Designing a minibinder against a bacterial flagellar operon protein

A phenylalanine sits near the C-terminal end of our target, where a short strand of charged residues and a methionine gives way to a helix. The target is a bacterial flagellar operon protein of the TIGR03826 family, possibly just one domain of it, and the binder is a 75-residue miniprotein.

Target sequence: MDVRNCKKCRKLFNYIGGQPICPSCLADLEDEFQKVKVYLRENPKATMVMIAEDNEVSVQQIKQWIREERLSFTDDSPVAIECENCGTMIRTGRYCKQCKDKIANNMNEAIKKPTAILAKDKKPTREKERMRFLDKL

Starting binder: SNEARRAIFIYEFFKKYPDALEELARILNPLGYYPYMDDDGELWVEWDDPDLSSNIVFYDFMYLAMVFIKEWLNR

This is the structural model for those sequences.
């Protein structure tokens, strides 16, 4: 049994995988997400501020759903977030196309030259997160 | 959906070629991603960065796995 603190409410819960958010907070987040999805079908050109205010969600939460590729926006939408590598404005995901291409090229070089990987050591945490891959289907 | 079909392809590939998954793990472990197959034949991904959600890791892993599989098959 893996007991962890919920990132949203900080209460202890039994972690079985996925996001380290308790079932109650996860259900609330899902309700908020569905409300925003319906809102965007009706308001496809809404600004970030309008989405946040009309649905009572934070701008940071909306940005998180964009990074997770759960929300995406048409070219006409004013909504954008920054690429995490270069700062170029993007409408979905974490990286612009050019930075995604860089990541792919670095991966290809690592496959061809196993010793060419430049590992960035992050201090390991005791509470690694995990997911079962097919649960995302 | 095409995403679901890609995910199933990745899963079936590493189930069929566990040596390929071990090689991918060696490449990704220094980057903080730890893919592995459990004893029940389920594919898991662990990761170090607490700022990444499981949704983000799912799409990162799908992309990296497809890049790897394409190169592995070209050998």
């Amino acid at each position: 049994m893996d007991v962890r603190n919920c990132k949203k409410c900080r209460k202890l819960f039994n972690y079985i995988g996925g996001q380290p958010i308790c079932p109650s907070c996860l259900a609330d987040l899902e309700d908020e997400f569905q409300k925003v999805k319906v809102y965007l079908r009706e308001n496809p050109k809404a600004t970030m501020v309008m989405i946040a205010e009309d649905n009572e969600v934070s701008v940071q939460q909306i940005k998180q759903w964009i990074r997770e590729e759960r929300l995406s926006f048409t070219d006409d939408s004013p909504v954008a977030i920054e690429c995490e590598n270069c700062g170029t404005m993007i409408r979905t995901g974490r990286y612009c196309k050019q930075c995604k291409d860089k990541i792919a090229n670095n991966m290809n070089e690592a496959i061809k030259k196993p010793t060419a990987i430049l590992a960035k050591d992050k201090k390991p945490t005791r509470e690694k997160e995990r997911m079962r891959f097919l649960d995302k289907l | 959906s095409n995403e679901a079909r890609r995910a199933i392809f990745i899963y079936e590939f590493f189930k069929k070629y566990p040596d390929a998954l071990e090689e991918l793990a060696r490449i990704l472990n220094p980057l903080g991603y730890y893919p592995y197959m459990d004893d029940d034949g389920e594919l898991w991904v662990e990761w170090d960065d607490p700022d990444l959600s499981s949704n983000i890791v799912f799409y990162d892993f799908m992309y990296l796995a497809m890049v790897f599989i394409k190169e592995w098959l070209n050998r």

Every structure here is a model, and each verdict on binding comes from a computed assessment of the interface, not an experiment. In each round, edits are made to the template, meaning the best design so far, and the variant is compared with it. The first template is the starting binder, for which the model finds no reliable placement on the target.

1. With N55Y, predicted affinity increases greatly. The binder now takes up a defined position, with Tyr55, in its third helix, lying against the target's Glu68, Arg70 and Lys136. A broad ring can rest on the hydrocarbon stems of such long charged side chains, which probably gives it a hold that the shorter asparagine lacks. This variant becomes the template.

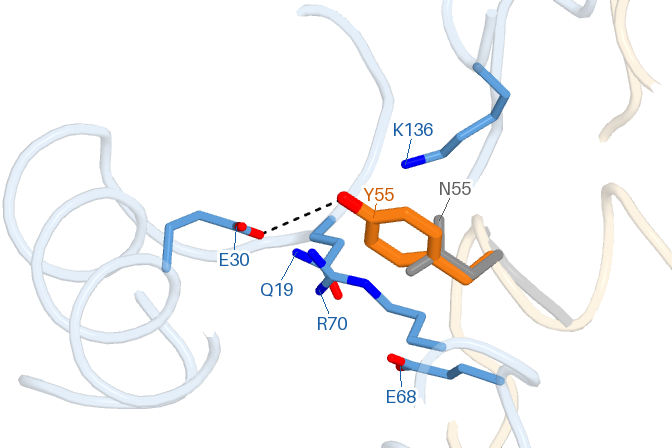
N55Y beside target Glu68, Arg70 and Lys136, with the old side chain gray, the new one orange and target residues blue. Dashes in these pictures mark polar contacts in a single prediction; the description keeps to bonds found in a majority of the models.

2. W44F, P50W and L52W together are predicted to bind far worse, and the variant has no dependable pose. In the template, Trp44 on the second strand covers target Arg130, Met131 and Arg132. In the following loop, the Pro50 backbone hydrogen-bonds to target Lys7, and Leu52 grazes target Arg94 and Glu129. A smaller ring on the strand or a crowded loop could each be responsible. The template stays.

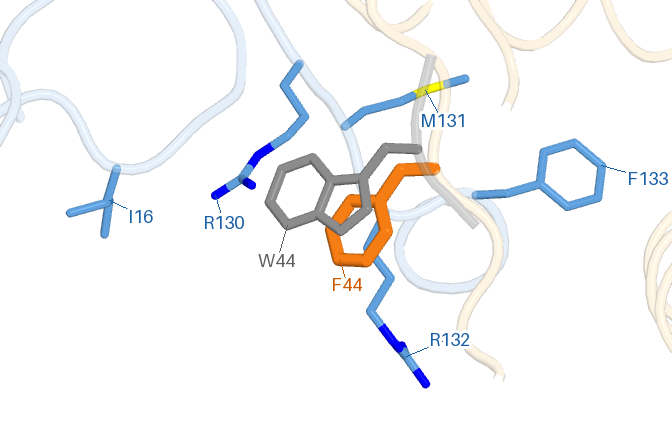
W44F with target Arg130, Met131, Arg132 and Phe133.

3. The edits are Y36P, F61M and V67E, and computed binding goes down sharply. The model can no longer place the binder with confidence. Binder Tyr36 only brushes target Arg130, but proline suits a strand poorly. In the third helix, Phe61 gives up a ring that meets target Phe133, and a charge replaces Val67, which faces the nonpolar target residues Ala104 and Met107. These possible causes cannot be separated, and all three edits are dropped.

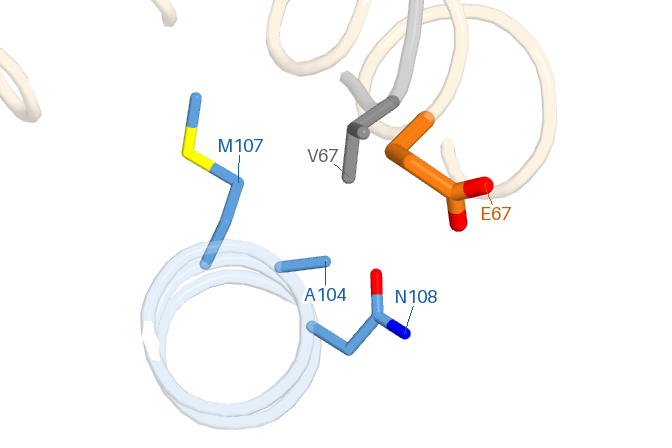
V67E, overlaid on the template's pose, with target Ala104, Met107 and Asn108.

4. After E71F, predicted affinity decreases. Near the end of the third helix, the new ring touches target Asn108 and Ile111, just as the glutamate does. Elsewhere the binder gains some packing and a hydrogen bond from Tyr33 to target Arg94, while its Tyr63 leaves target Ala104. These shifts offer no clear explanation, and we keep Glu71.

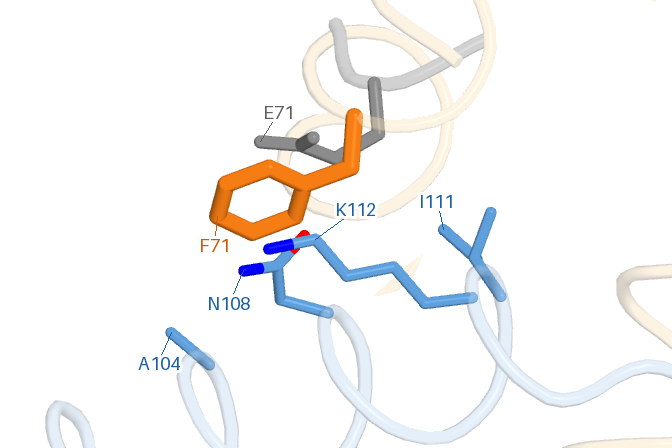
E71F with target Asn108, Ile111 and Lys112.

5. Combining I27L, S54E and I56E gives a design predicted to bind better. In the third helix, Glu54 turns the serine's hydrogen bond to target Lys136 into a salt bridge and adds a hydrogen bond to the backbone of target Gln19. Glu56 keeps the isoleucine's packing and pairs with target Arg67, despite lying near the like charges of target Glu68 and Glu84. In the second helix, Leu27 stays on target Ile111 and trades Met107 for Ala110. Charge pairing plausibly helps, although this round isolates no edit. All three enter the template.

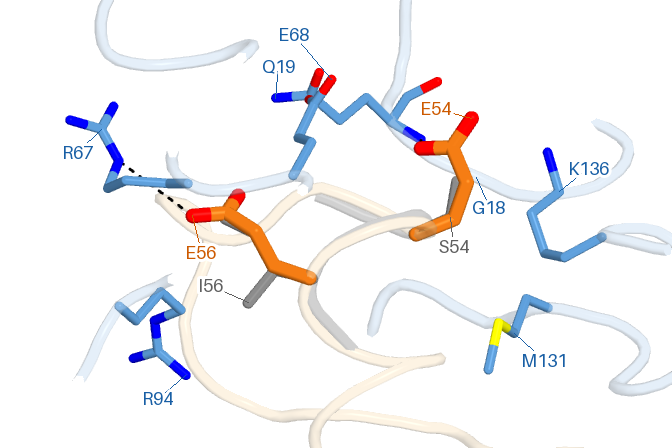
I56E and S54E with target Gln19, Arg67, Glu68, Arg94 and Lys136.

6. P50E leaves predicted affinity essentially unchanged. Both residues hydrogen-bond to target Lys7 through the backbone, which may be why this loop position accepts the swap. The template retains proline.

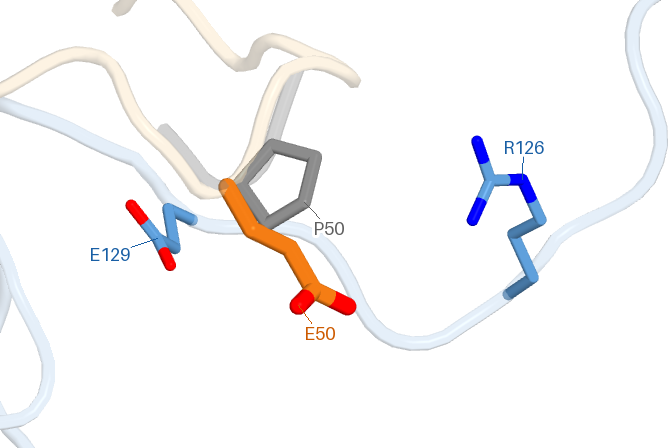
P50E near target Arg126 and Glu129.

7. With D49W, P50W and V57Y, the binder is predicted to bind much worse, and its placement becomes uncertain. In the template, loop residue Asp49 hardly reaches target Glu129, Pro50 bonds to target Lys7, and Val57 of the third helix sits on target Met131. Three large aromatics may be more than this region can hold. P50W also appears in round 2, but never alone, so its own effect is unknown. None is kept.

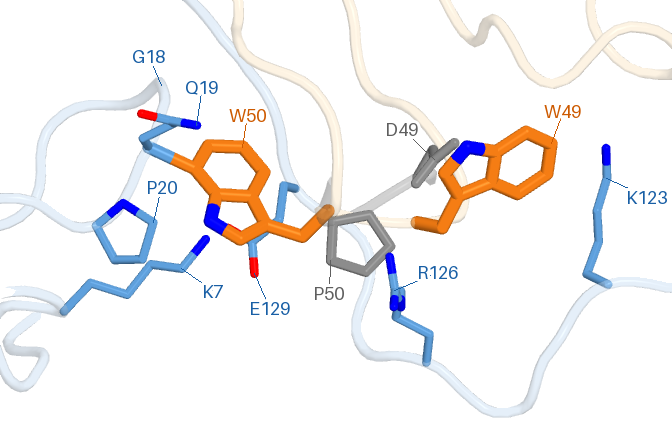
P50W and D49W with target Lys7, Gln19, Arg126 and Glu129.

8. Y55D makes computed binding go down steeply. The ring's packing against target Glu68, Arg70 and Lys136 disappears, along with any trustworthy pose. Aspartate might seem a good partner for the two basic residues, but it is short and could be repelled by Glu68. Since asparagine also yields no settled pose here, the site appears to favor a broad side chain. Tyr55 stays.

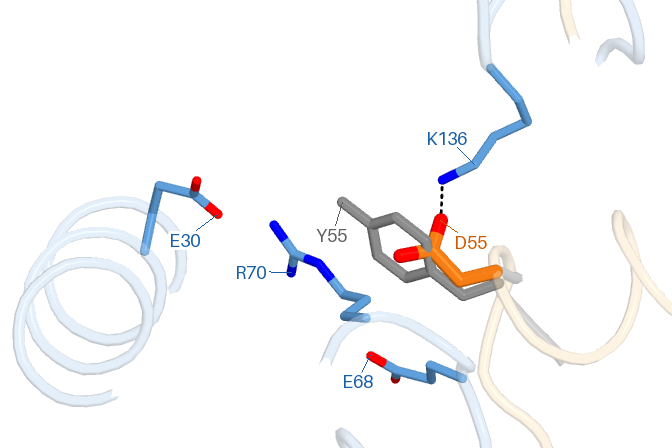
Y55D with target Glu68, Arg70 and Lys136.

9. For P30Y with L43W, predicted affinity decreases substantially. Position 30, in the second helix, still touches target Ala119, and position 43, on the second strand, keeps its packing and backbone hydrogen bonding with target Phe133. However, binder Ile10 loses touch with Phe133, and binder Glu3 approaches the like-charged target Glu69. Tryptophan may crowd the residues around Phe133, though P30Y could equally be the cause. New polar contacts elsewhere do not compensate, and the template is unchanged.

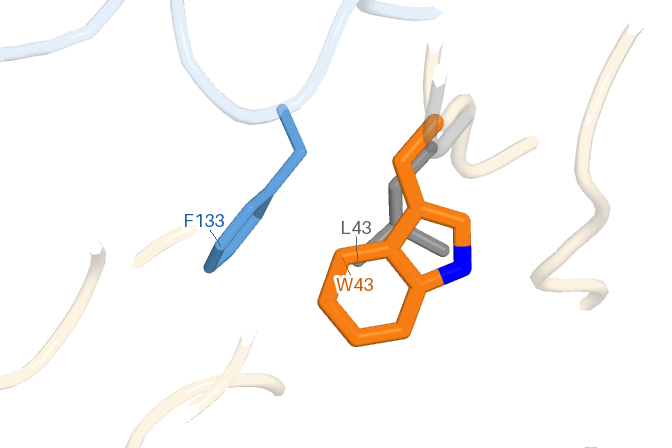
L43W beside target Phe133.

10. S53H and F58M come next, and computed binding goes down a long way. No convincing pose remains. In the template, loop residue Ser53 fits against target Gln19 and hydrogen-bonds to target Glu68, while Phe58 in the third helix spans target Met131, Phe133 and Lys136. Histidine may be too bulky for the first site, or methionine too slender for the second. Both are discarded.

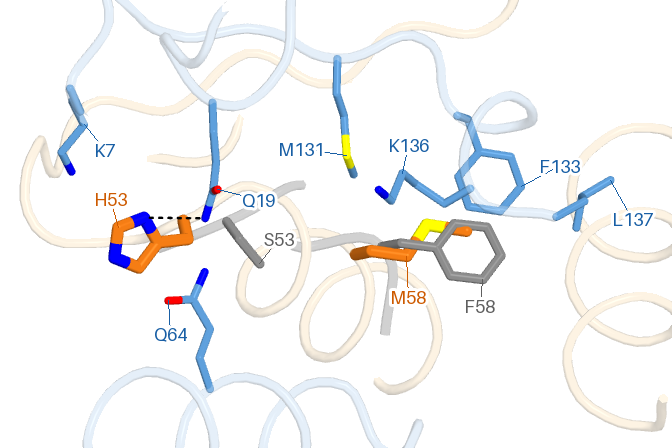
F58M and S53H with target Gln19, Met131, Phe133 and Lys136.

11. The variant with E46D and L52I is predicted to bind worse. On the second strand, Asp46 still meets target Lys128 and Arg130, and in the loop Ile52 still meets target Arg94. The binder even gains a salt bridge from Asp51 to target Lys7 and a hydrogen bond from the Pro50 backbone to target Gln19. The contacts do not account for the decline, and the template stands.

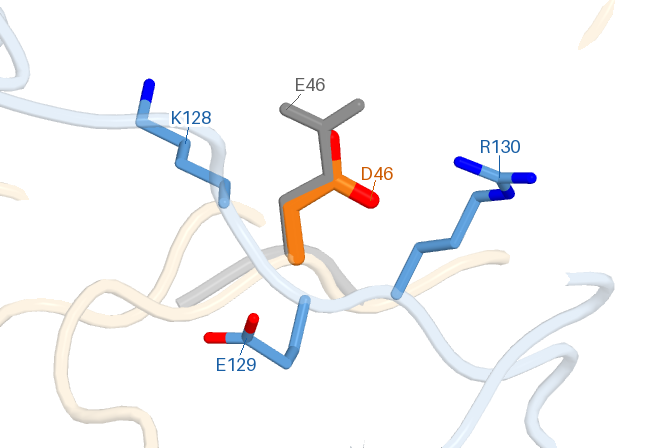
E46D with target Lys128, Glu129 and Arg130.

12. On making F68V, we see predicted affinity decrease. From the third helix, Phe68 rests on target Met107 and Ile111, which valine scarcely reaches. Binder Val67 and Glu71 also lose their contacts with target Met107 and Asn108, respectively, although binder Leu28 picks up Met107. This hydrophobic patch seems to need the longer reach, so Phe68 remains.

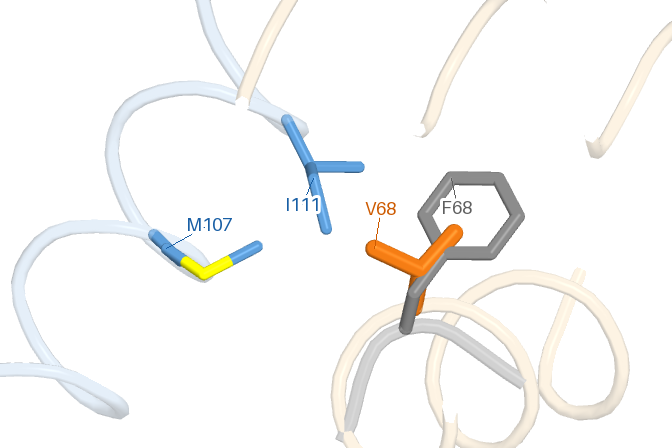
F68V with target Met107 and Ile111.

13. With N29Q and Y63F, computed binding goes up. In the second helix, Gln29 reaches target Lys120, whereas asparagine has no stable partner. In the third, Phe63 loses the tyrosine's hydrogen bond to the backbone of target Lys100 but still packs on that residue, and shifts from target Ala104 to Ile103. Binder Asp48 also forms a salt bridge with target Lys128. Better nonpolar packing may outweigh the lost bond, but the credit cannot be divided. Both edits are carried forward.

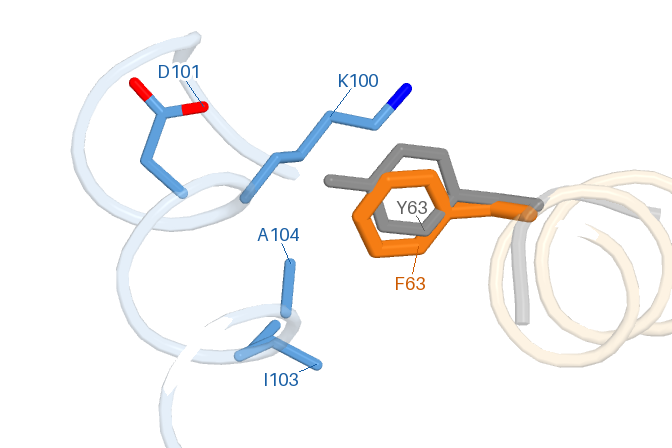
Y63F with target Lys100, Ile103 and Ala104.

14. E54N is predicted to bind worse. Asparagine preserves the packing and the hydrogen bond to the backbone of target Gln19, but cannot form a salt bridge with target Lys136. Binder Glu42 also loses its salt bridge to target Arg132, and binder Val45 leaves target Met131. This suggests that the negative charge at position 54 matters, consistent with round 5. We keep the glutamate.

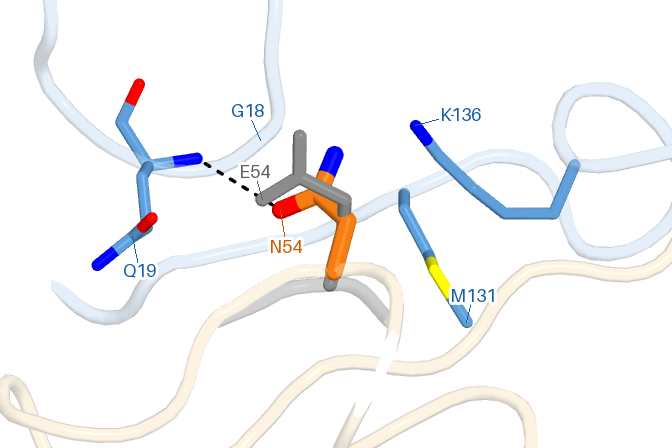
E54N with target Gly18, Gln19, Met131 and Lys136.

15. When L28K, E46A and R75L are combined, predicted affinity decreases dramatically, and the binder cannot be placed reliably. Lysine brings a charge to where Leu28 meets target Met107. Alanine removes most of the side chain that lies along target Lys128 and Arg130, and leucine replaces the terminal Arg75, which touches target Ile111. Any of these could contribute, and none is adopted.

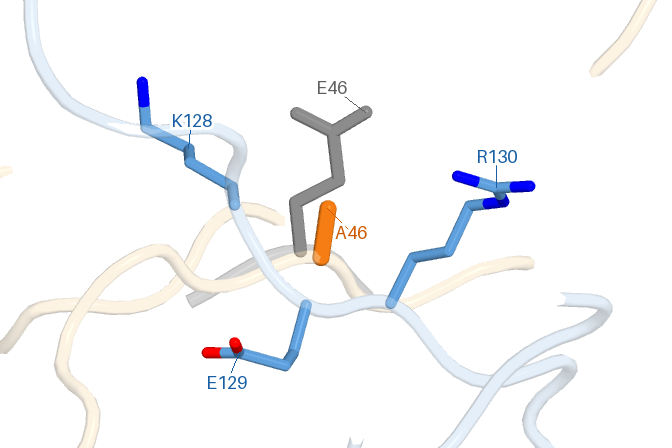
E46A, superimposed on the template's pose, with target Lys128, Glu129 and Arg130.

16. F58L sends computed binding down. Leucine keeps contact with target Met131 and Phe133 but no longer reaches Lys136. Elsewhere, binder Ile8 leaves target Leu137 and the salt bridge from binder Glu42 to target Arg132 is lost, despite some new packing. Being hydrophobic seems insufficient here, and a need for the full ring would also fit round 10. Phe58 is retained.

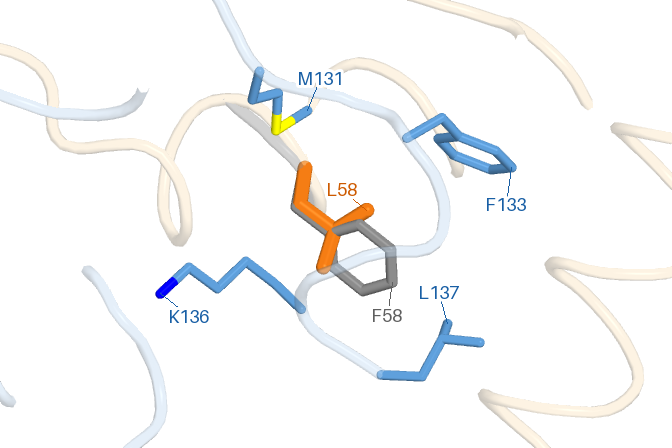
F58L with target Met131, Phe133, Lys136 and Leu137.

17. With V67A, the binder is predicted to bind better. Alanine gives up the valine's packing on target Ala104 and Met107, and its backbone hydrogen-bonds to target Asn108. Meanwhile binder Leu27 gains target Met107 and Ile111, and binder Phe63 gains target Tyr95. A smaller, helix-friendly residue may let the surrounding surfaces settle closer, a reading compatible with the larger glutamate in round 3. Ala67 joins the template.

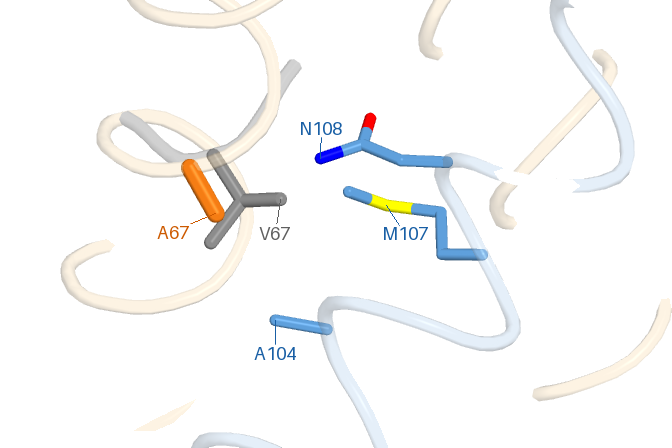
V67A with target Ala104, Met107 and Asn108.

18. Under L28F, predicted affinity decreases. Leu28, in the second helix, now only skims target Met107, and phenylalanine makes fuller contact. Binder Leu64 also gains target Ile103, but binder Arg75 loses target Ile111. The added bulk may shift neighboring residues, though the contacts leave the cause unclear. Leucine stays.

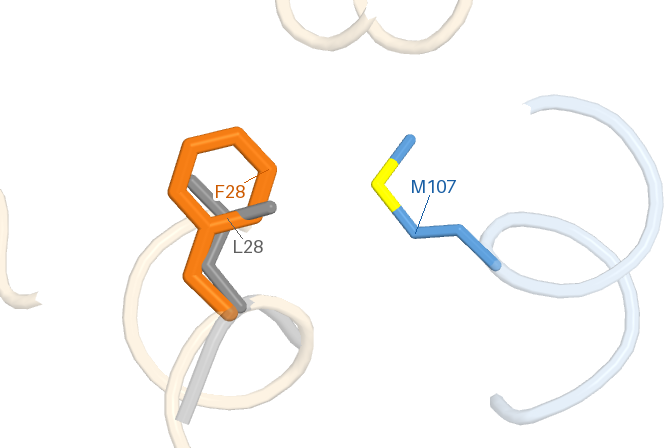
L28F beside target Met107.

19. S53N paired with F63M makes computed binding go down heavily. Asn53 reproduces the serine's contacts, including the hydrogen bond to target Glu68. Met63 holds on to target Lys100 but loses Tyr95 and Ile103, and binder Tyr33 no longer hydrogen-bonds to target Arg94. Removal of the ring is the more visible change, but S53N cannot be excluded as a cause. The template is kept.

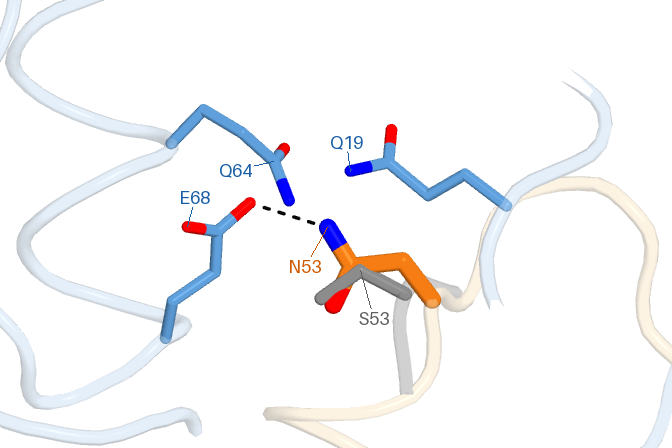
S53N with target Gln19, Gln64 and Glu68.

The best design is the one from round 17, carrying I27L, N29Q, S54E, N55Y, I56E, Y63F and V67A. It has a confidently modelled interface and is predicted to bind far better than the starting binder.

Final binder: SNEARRAIFIYEFFKKYPDALEELARLLQPLGYYPYMDDDGELWVEWDDPDLSEYEVFYDFMFLAMAFIKEWLNR

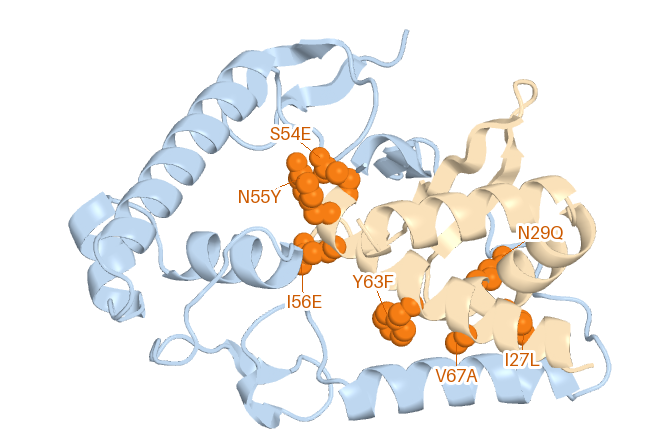
The final complex, with the target pale blue, the binder pale orange and side chains that differ from the start as orange spheres.

What does this target want? The predictions favor a binder whose strand pairs with the target's backbone, here through binder Leu43, Val45 and Trp47 opposite target Phe133, Met131 and Glu129. Hydrophobic side chains surround target Phe133, including binder Ile10, Phe58, Phe61 and Met62, and at position 58 the ring is preferred to leucine.

Along the binder's third helix, the predictions favor tyrosine at 55, against target Glu68, Arg70 and Lys136, and glutamate at 54 to pair with Lys136. Binder Glu42, Asp48, Glu56 and Asp60 meet further basic residues, though none is tested alone. Against the target helix running from Lys100 to Ile111, the preferred arrangement has phenylalanine at binder positions 63 and 68 and a small alanine at 67, with the evidence for 63 coming only from combined edits.

The models argue against short polar residues at 55, removing the charge at 54, shrinking the rings at 58 and 68, and adding phenylalanine at 28 or 71. Loading the loop from 49 to 53 with bulky residues also looks unfavorable, although those edits always come in combination.